User: How does an antibody grip a patch of strands where nonpolar side chains lie among charged and polar ones? The target is bL21, a protein of the bacterial large ribosomal subunit: MEAVVRTGGKQYLIKEGDRILIEKTGSDVGTEIRFDDILMISDNKKILSDPSELKSFKVSAKVLSNDKGKKLKVFKFRRRQNSKTLNGHRQSYQTVEITSISKGKKK

The starting Fv, numbered sequentially along each chain, is: VH: EVQLVESGGGLVKPGGSLRLSCAASGFTFSDYPMSWVRQTPEKRLEWVATINEKGSKTYFPDSVQGRFTISRDNAKNSLYLQMNSLRAEDTAVYYCARAKNLLGRLIFLSWGQGTTVTVSS VL: DIVMTQTPLSLSVTPGQPASISCKSSQSLEEIQGASGLNWYLQKPGQSPQLLIYLTRFLASGVPDRFSGSGSGTDFTLKISRVEAEDVGVYYCLQSDERPLTFGGGTKVEIK

Backbone model:
């Protein structure tokens, strides 16, 4: 079973067992999290893209680690002489593992 | 059930204008990008225009850029195509399409029945 | 613009036999985990087009599993494992990897 989920303004095509790098959530390492913004669910026999059908599904992941992304070269050039912004910006990420894609109970 | 009903097609002279409408029902209209796709007399399919969910961004191929305008009224569940400076090569069946954006790629989920535009002297 | 070339132009198939349709793009389409912006549509006689397959390999809702899609890069294929009478029509591929969106020229499938 595969899904397309949206988190942090980006879309991911995922299946159970996949590890993806997402923007840091408020959850600690070892915590289970849920993706609420599901855009598509697919298995070998059914493909669901209608929002009413997608509401019954849950996509869960486990936070595996906190990560620092590559330093971004965001030379906004107001940075040079008067600021630490010369050093660019590092975004905080988390690696999560997709633990389940399943049909949940009715709302 | 999803329904898309186009209207406003007809015969028009070269250089003329025409406004197409598409009435949508059976889905939450404002949740979906919408497109126009045309089918020429030779049965070739050509993408004509796309508008995002809010109506704030529009996209066109070079062949119609500057001549065609796409708009939507989410309160009326309606999509529009204003066609100006029409040419013989704009002769086609015009389809209204409900779209979806997955992974940055557009997919036409549902198509209307089409409305015929004929541009002839 | 990306040119999409379909082969064959027409295909006459005995009912119950497999069919295969090729769609080639003039430049590589980006692949994301086995999914490219390559869709397949069927236009049955007297009808508007309908979605069969999206993102290379996902079947649209209500499409029977005798249809399948595959491919990557420039080469994409639609397969029908056992052609049925209701499969008659013109099949079109569409790339949505890059604007402008462009369709293939179509493949007519008929029963012999």
């Amino acid at each position: 079973m595969e899904a397309v989920v949206r988190t942090g303004g980006k879309q991911y095509l995922i299946k159970e067992g996949d590890r993806i790098l997402i923007e840091k959530t408020g959850s600690d390492v070892g915590t289970e999290i849920r993706f609420d913004d599901i855009l598509m669910i697919s298995d070998n026999k059914k493909i669901l893209s209608d929002p009413s059908e997608l509401k019954s599904f849950k996509v869960s992941a486990k936070v595996l680690s906190n990560d620092k992304g590559k330093k971004l070269k965001v030379f906004k050039f107001r940075r040079r002489q008067n600021s630490k912004t010369l050093n660019g910006h590092r975004q905080s990420y988390q690696t999560v593992e997709i633990t389940s894609i399943s049909k949940g109970k009715k709302k | 059930e999803v329904q898309l009903v186009e209207s406003g097609g007809g015969l028009v002279k070269p250089g003329g204008s025409l406004r197409l409408s598409c009435a949508a029902s059976g889905f939450t209209f404002s949740d979906y990008p919408m497109s126009w796709v045309r089918q020429t007399p030779e049965k070739r399919l050509e993408w004509v225009a796309t508008i995002n969910e809010k109506g704030s961004k529009t996209y066109f191929p070079d062949s119609v850029q500057g001549r065609f305008t796409i708009s939507r009224d989410n309160a009326k569940n309606s999509l529009y195509l204003q066609m100006n400076s029409l040419r013989a090569e704009d002769t086609a069946v015009y389809y209204c399409a409900r779209a979806k954006n997955l992974l940055g790629r557009l997919i036409f989920l549902s198509w209307g029945q089409g409305t015929t535009v004929t541009v002839s002297s | 613009d990306i040119v999409m070339t379909q082969t064959p132009l027409s295909l006459s198939v005995t009912p119950g036999q497999p069919a295969s349709i090729s769609c080639k793009s003039s430049q590589s389409l980006e692949e994301i985990q086995g999914a490219s912006g390559l869709n397949w549509y069927l236009q049955k006689p007297g009808q508007s087009p309908q979605l069969l397959i999206y993102l290379t390999r996902f079947l649209a809702s209500g499409v029977p599993d005798r249809f399948s899609g595959s491919g990557s890069g420039t080469d994409f294929t639609l397969k029908i494992s056992r052609v049925e009478a209701e499969d008659v029509g013109v099949y079109y591929c569409l790339q949505s990897d890059e604007r402008p969106l462009t369709f293939g020229g179509g493949t007519k499938v008929e029963i012999k």

Advisor: It has to cover the nonpolar surface while leaving buried polar groups with partners. Here, heavy-chain L102 and L103 in CDR-H3 lie against target residues including V4, L13 and M40. In CDR-L2, light-chain F58 rests on M40, I47 and their neighbours, while R57 pairs with target E2. All the structures and binding effects I describe are computed, not measured.

User: Does light-chain E31D compromise recognition of the target?

Advisor: No, predicted recognition improves. This CDR-L1 side chain becomes shorter but keeps its charge. Neither version touches the target consistently, so contacts do not explain the gain. The variant becomes the parent, the design that substitutions are added to and compared with.

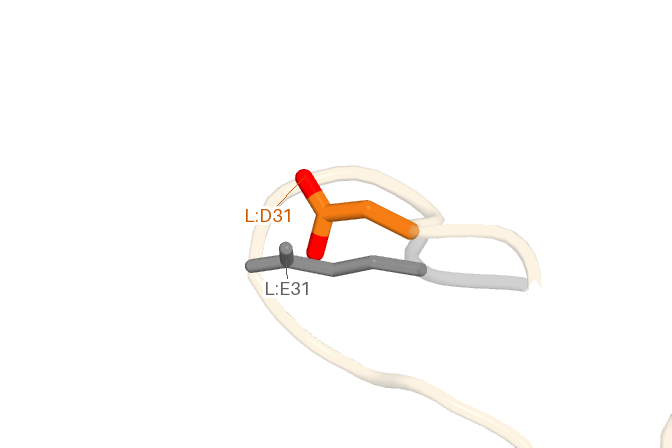
Light-chain E31D has no target residue near enough to draw; close-ups show old side chains in gray, new ones in orange and target residues in blue. In every panel, a dashed line is a polar contact in that particular model; the description keeps to bonds found in a majority of the models.

User: Is heavy-chain L103M + light-chain L59I beneficial, detrimental or neutral?

Advisor: Detrimental in the prediction, so the parent stays. Heavy-chain L103 packs against target V4, Q11, Y12 and L13. Methionine keeps the backbone hydrogen bond to Q11 but gives up V4 and Y12, and heavy-chain N101 loses its own bond to Q11. Light-chain position 59 only grazes target I47 either way. The reduced packing may be responsible, though neither substitution is isolated.

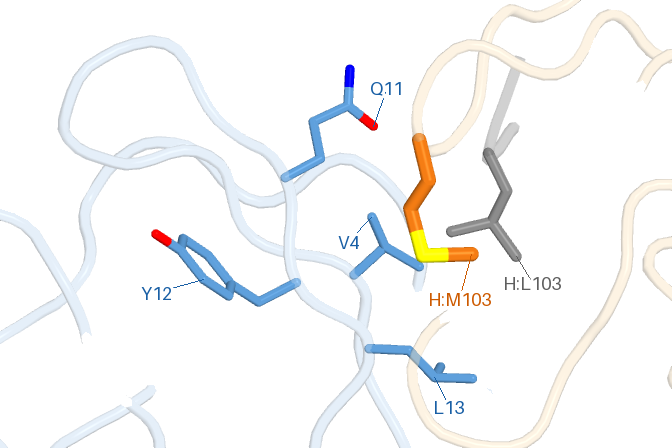
Heavy-chain L103M is shown with target V4, Q11, Y12 and L13.

User: After light-chain Y54F + R57L, does binding go down?

Advisor: Yes, modelled binding goes down, and the pair is dropped. Framework position 54 still meets target M40 and I47 without its hydroxyl. Leucine at 57, however, cannot replace arginine's salt bridge to target E2 and makes no lasting contact. That is the likelier cause, although heavy-chain K100 and N101 also lose contacts.

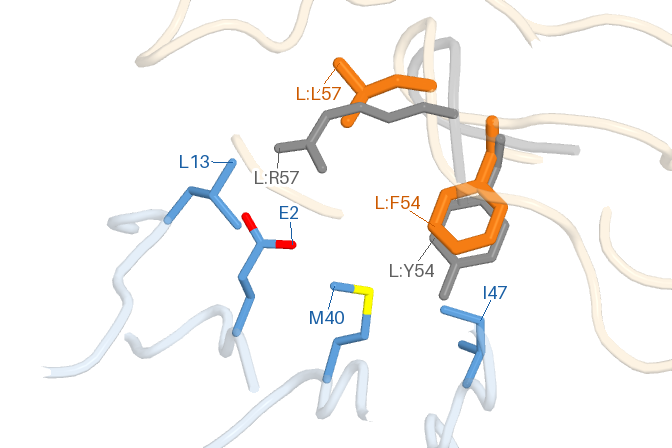
Light-chain Y54F + R57L is shown with target E2, L13, M40 and I47.

User: Does light-chain Q33M improve affinity?

Advisor: No, predicted affinity drops, so glutamine stays. In the parent, this CDR-L1 residue brushes target L13 and D18. Methionine packs more firmly on L13, while heavy-chain K100 comes away from target L39. Perhaps an amide suits this partly polar edge better than a nonpolar chain does.

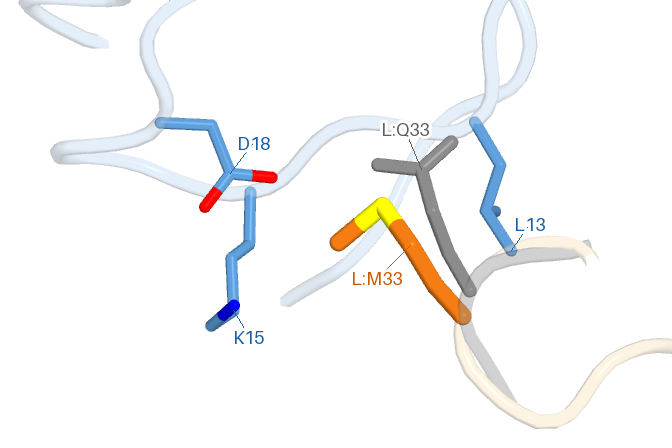
Light-chain Q33M is shown with target L13, K15 and D18.

User: Is recognition compromised by heavy-chain Y59N + G104D + I107R + light-chain L59Q?

Advisor: No, computed recognition improves, and this variant is the new parent. Heavy-chain 59 in CDR-H2 and 107 in CDR-H3 have no stable target contact before or after. Heavy-chain D104 now grazes target Q11, and light-chain Q59 lightly touches K45 as well as I47. All the new side chains are polar, which may suit the interface's margins, but none can be credited alone. The gain comes even though heavy-chain K100 loses its hydrogen bonds to the backbone of target L39 and S49.

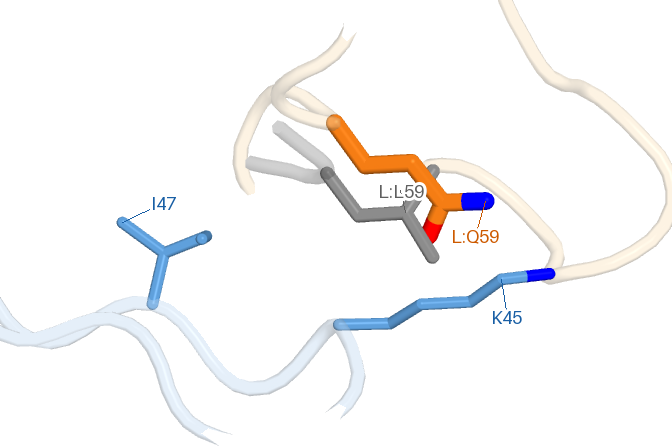
Light-chain L59Q is shown with target K45 and I47.

User: Which label fits light-chain F58E + Q59E: beneficial, detrimental or neutral?

Advisor: Strongly detrimental, as modelled, and the parent is kept. The F58 ring spans target L13, M40, S42 and I47, whereas glutamate retains only I47. E59 loses the light touch on K45 and I47, and the antibody binds in a different orientation. A carboxylate is probably a poor cover for this largely nonpolar patch.

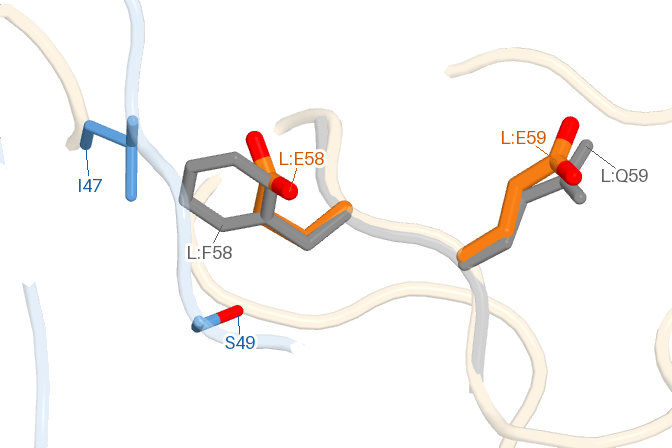
Light-chain F58E + Q59E is shown with target I47 and S49, with the parent laid onto the variant's pose.

User: Does binding fall after light-chain R57G?

Advisor: Yes, predicted binding falls sharply, so arginine stays. No reliable binding arrangement emerges. Glycine removes the side chain that pairs with target E2 and may also loosen CDR-L2. As a lone substitution, it shows that this position matters in the model.

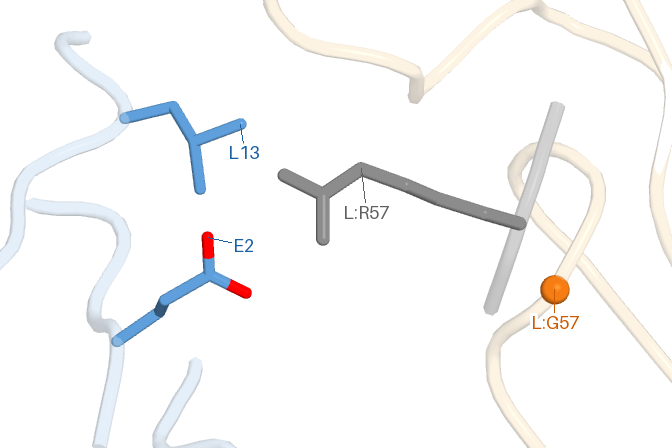
Light-chain R57G is shown with target E2 and L13.

User: Can you tell me whether heavy-chain L103M + light-chain Y54L improves affinity?

Advisor: No, expected affinity is about level, and the parent is unchanged. This time heavy-chain M103 holds target V4, Q11 and Y12 but misses L13. Light-chain L54 packs on I47, where tyrosine only skims M40, I47 and S49. Light-chain Q59 gains backbone hydrogen bonds to target K45 and I47, and F58 reaches E2. These gains may offset the loss, so methionine at 103 seems tolerable in some settings.

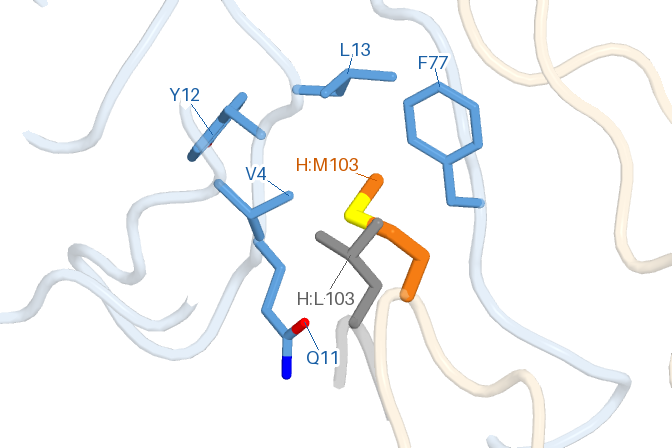
Heavy-chain L103M is shown with target V4, Q11, Y12, L13 and F77.

User: Does heavy-chain L103I + light-chain I32V compromise recognition?

Advisor: Yes, predicted recognition suffers, and neither is kept. Isoleucine retains target V4 and Q11, including the backbone hydrogen bond, but loses Y12 and L13. Light-chain 32 in CDR-L1 is in faint contact with L13 either way. Isoleucine branches closer to the backbone than leucine, so shape may matter here as well as hydrophobicity.

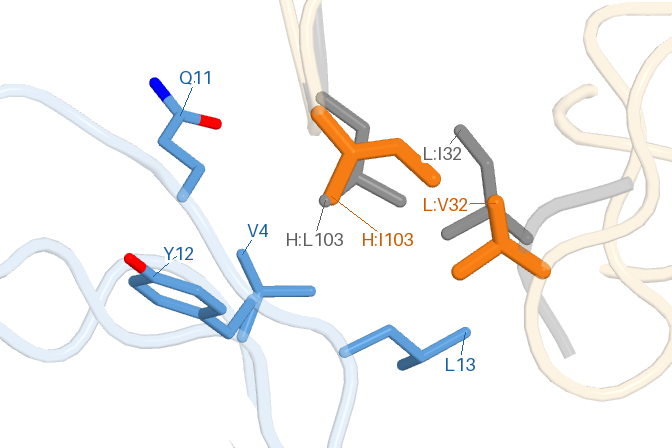
Heavy-chain L103I + light-chain I32V is shown with target V4, Q11, Y12 and L13.

User: How would you label heavy-chain L102F + L103R: beneficial, detrimental or neutral?

Advisor: Severely detrimental in the computation, so both leucines stay. In the parent, L102 sits on target V4, L39 and M40, beside the surface L103 covers. The variant has no dependable placement, so its contacts cannot be read. The larger ring might crowd the site, the arginine might bury a charge, or both.

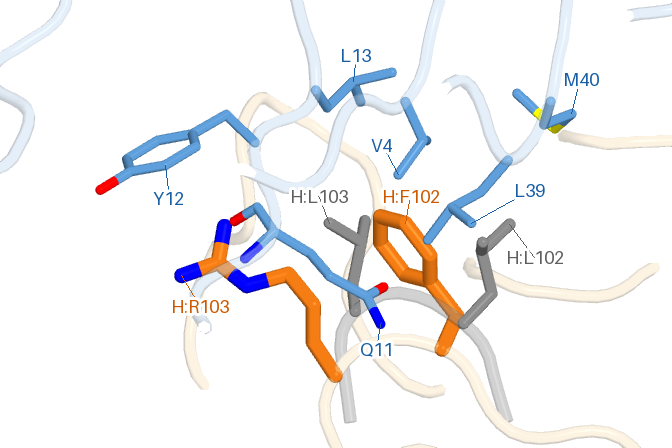
Heavy-chain L102F + L103R, laid onto the parent's pose, is shown with target V4, Q11, Y12, L13, L39 and M40.

User: With heavy-chain L102A + L103M + D104G + light-chain R57F, does binding go down?

Advisor: Yes, modelled binding goes down steeply, with no trustworthy complex, and the set is discarded. Alanine is probably too short to cover target V4, L39 and M40, and phenylalanine cannot form the salt bridge with E2. Position 103 changes too, and glycine removes the aspartate near target Q11, so the damage cannot be apportioned.

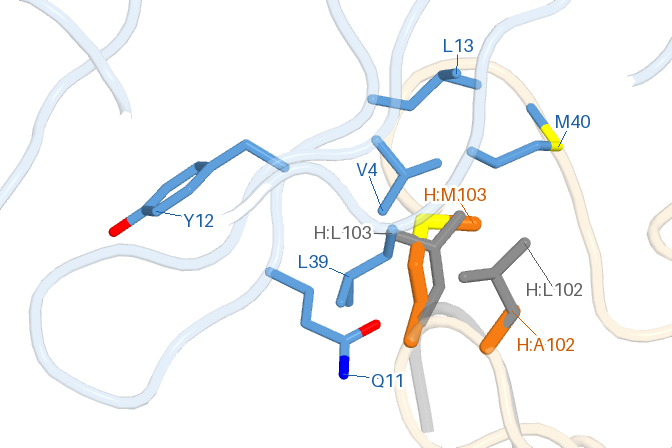
Heavy-chain L102A + L103M, laid onto the parent's pose, is shown with target V4, Q11, Y12, L13, L39 and M40.

User: Is affinity improved by light-chain F58Q?

Advisor: No, predicted affinity drops greatly, so phenylalanine stays. Glutamine keeps target I47 but loses L13, M40 and S42. The antibody shifts, breaking the salt bridge from light-chain R57 to E2 and pulling heavy-chain L103 off Y12. New hydrogen bonds, from light-chain Q33 to E2 and heavy-chain N101 to Q11, do not compensate. Since even an uncharged polar residue fares badly, the ring's broad nonpolar face is probably what counts.

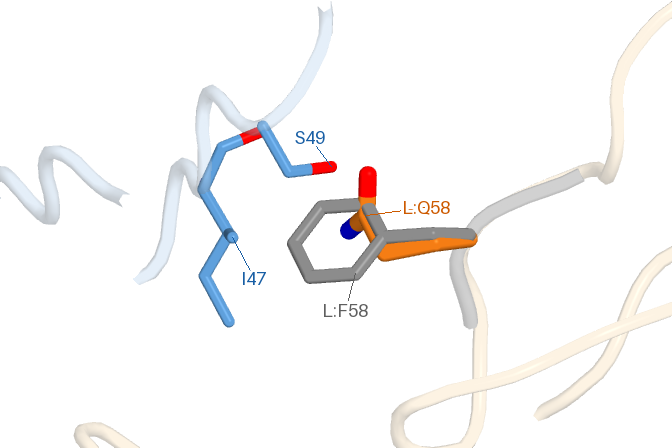
Light-chain F58Q is shown with target I47 and S49, with the parent laid onto the variant's pose.

User: Does heavy-chain D104S + light-chain R57K + F58I + Q59L compromise recognition?

Advisor: Yes, computed recognition is badly compromised, and the parent stands. The model finds no convincing fit. Lysine keeps the positive charge but has less reach toward target E2, and isoleucine lacks the flat ring that covers M40 and I47. The other substitutions alter marginal contacts with Q11, K45 and I47. Keeping charge and hydrophobicity at 57 and 58 is not enough in this combination.

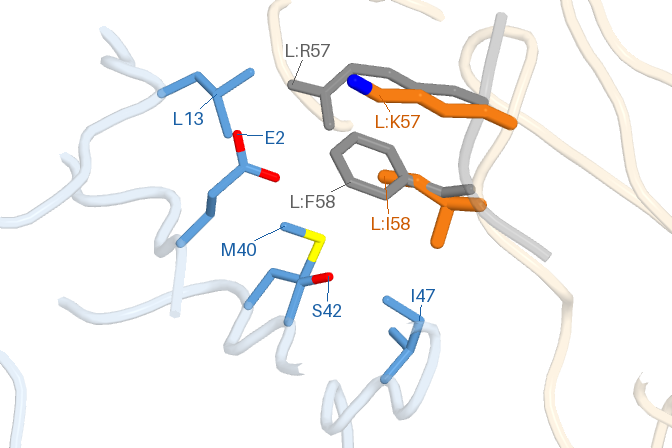
Light-chain R57K + F58I is shown with target E2, L13, M40, S42 and I47.

User: Choose a label for light-chain I32D + G34L + E98D + R99L: beneficial, detrimental or neutral.

Advisor: Highly detrimental, by prediction, so the set is not adopted. In CDR-L1, aspartate replaces isoleucine at the fringe of target L13, and position 34 still has no steady contact. The antibody shifts, and in CDR-L3, D98 newly grazes target R78 and R79 while L99 grazes R79 and Q81. A charge beside L13 or the loss of glycine's flexibility could be responsible, but these faint contacts do not settle it.

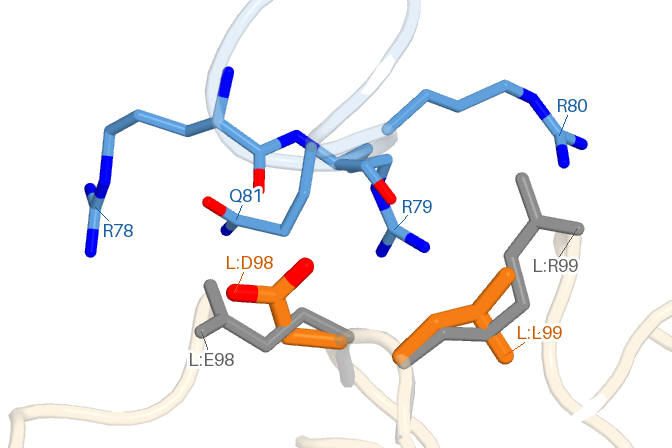
Light-chain E98D + R99L is shown with target R78, R79, R80 and Q81, with the parent laid onto the variant's pose.

User: Does binding go down after heavy-chain N101S + light-chain R99L?

Advisor: No, predicted binding goes up instead, and both are carried forward. Neither the CDR-H3 nor the CDR-L3 position holds a target contact before or after, so any effect is presumably indirect. R99L is also in the previous variant, which suggests its companions matter.

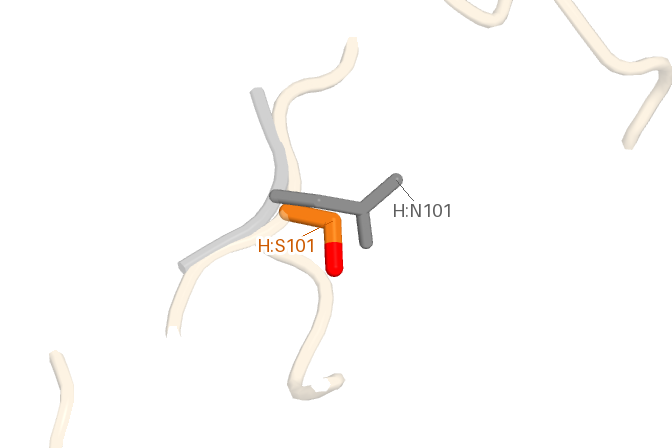
Heavy-chain N101S is shown with no target residue near enough to draw.

User: Which design is best overall?

Advisor: This last variant, which is predicted to bind far better than the start, with a confidently modelled interface. It carries heavy-chain Y59N + N101S + G104D + I107R and light-chain E31D + L59Q + R99L: VH: EVQLVESGGGLVKPGGSLRLSCAASGFTFSDYPMSWVRQTPEKRLEWVATINEKGSKTNFPDSVQGRFTISRDNAKNSLYLQMNSLRAEDTAVYYCARAKSLLDRLRFLSWGQGTTVTVSS VL: DIVMTQTPLSLSVTPGQPASISCKSSQSLEDIQGASGLNWYLQKPGQSPQLLIYLTRFQASGVPDRFSGSGSGTDFTLKISRVEAEDVGVYYCLQSDELPLTFGGGTKVEIK

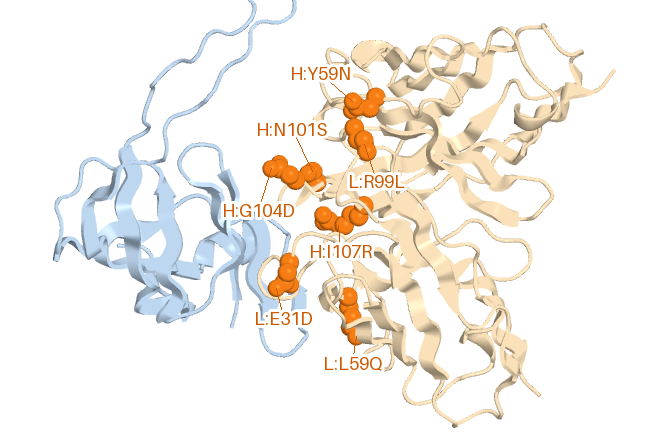
The final complex shows the target in pale blue, the antibody in pale orange and side chains that differ from the start as orange spheres.

User: What does this target want from a binder?

Advisor: The predictions favor leucine at heavy-chain 102, over target V4, L39 and M40, and at 103, over V4, Q11, Y12 and L13 with a backbone hydrogen bond to Q11. Methionine at 103 breaks even at best. On the light chain, they favor arginine at 57 to pair with target E2, phenylalanine at 58 to cover M40, S42 and I47, and glutamine at 33, which hydrogen-bonds to K15 in the final design.

They argue against polar residues at light-chain 58, giving up the E2 salt bridge, and combinations that resize or charge the heavy-chain leucine pair. The predicted gains all come from variants that keep these core residues and change positions with little or no target contact.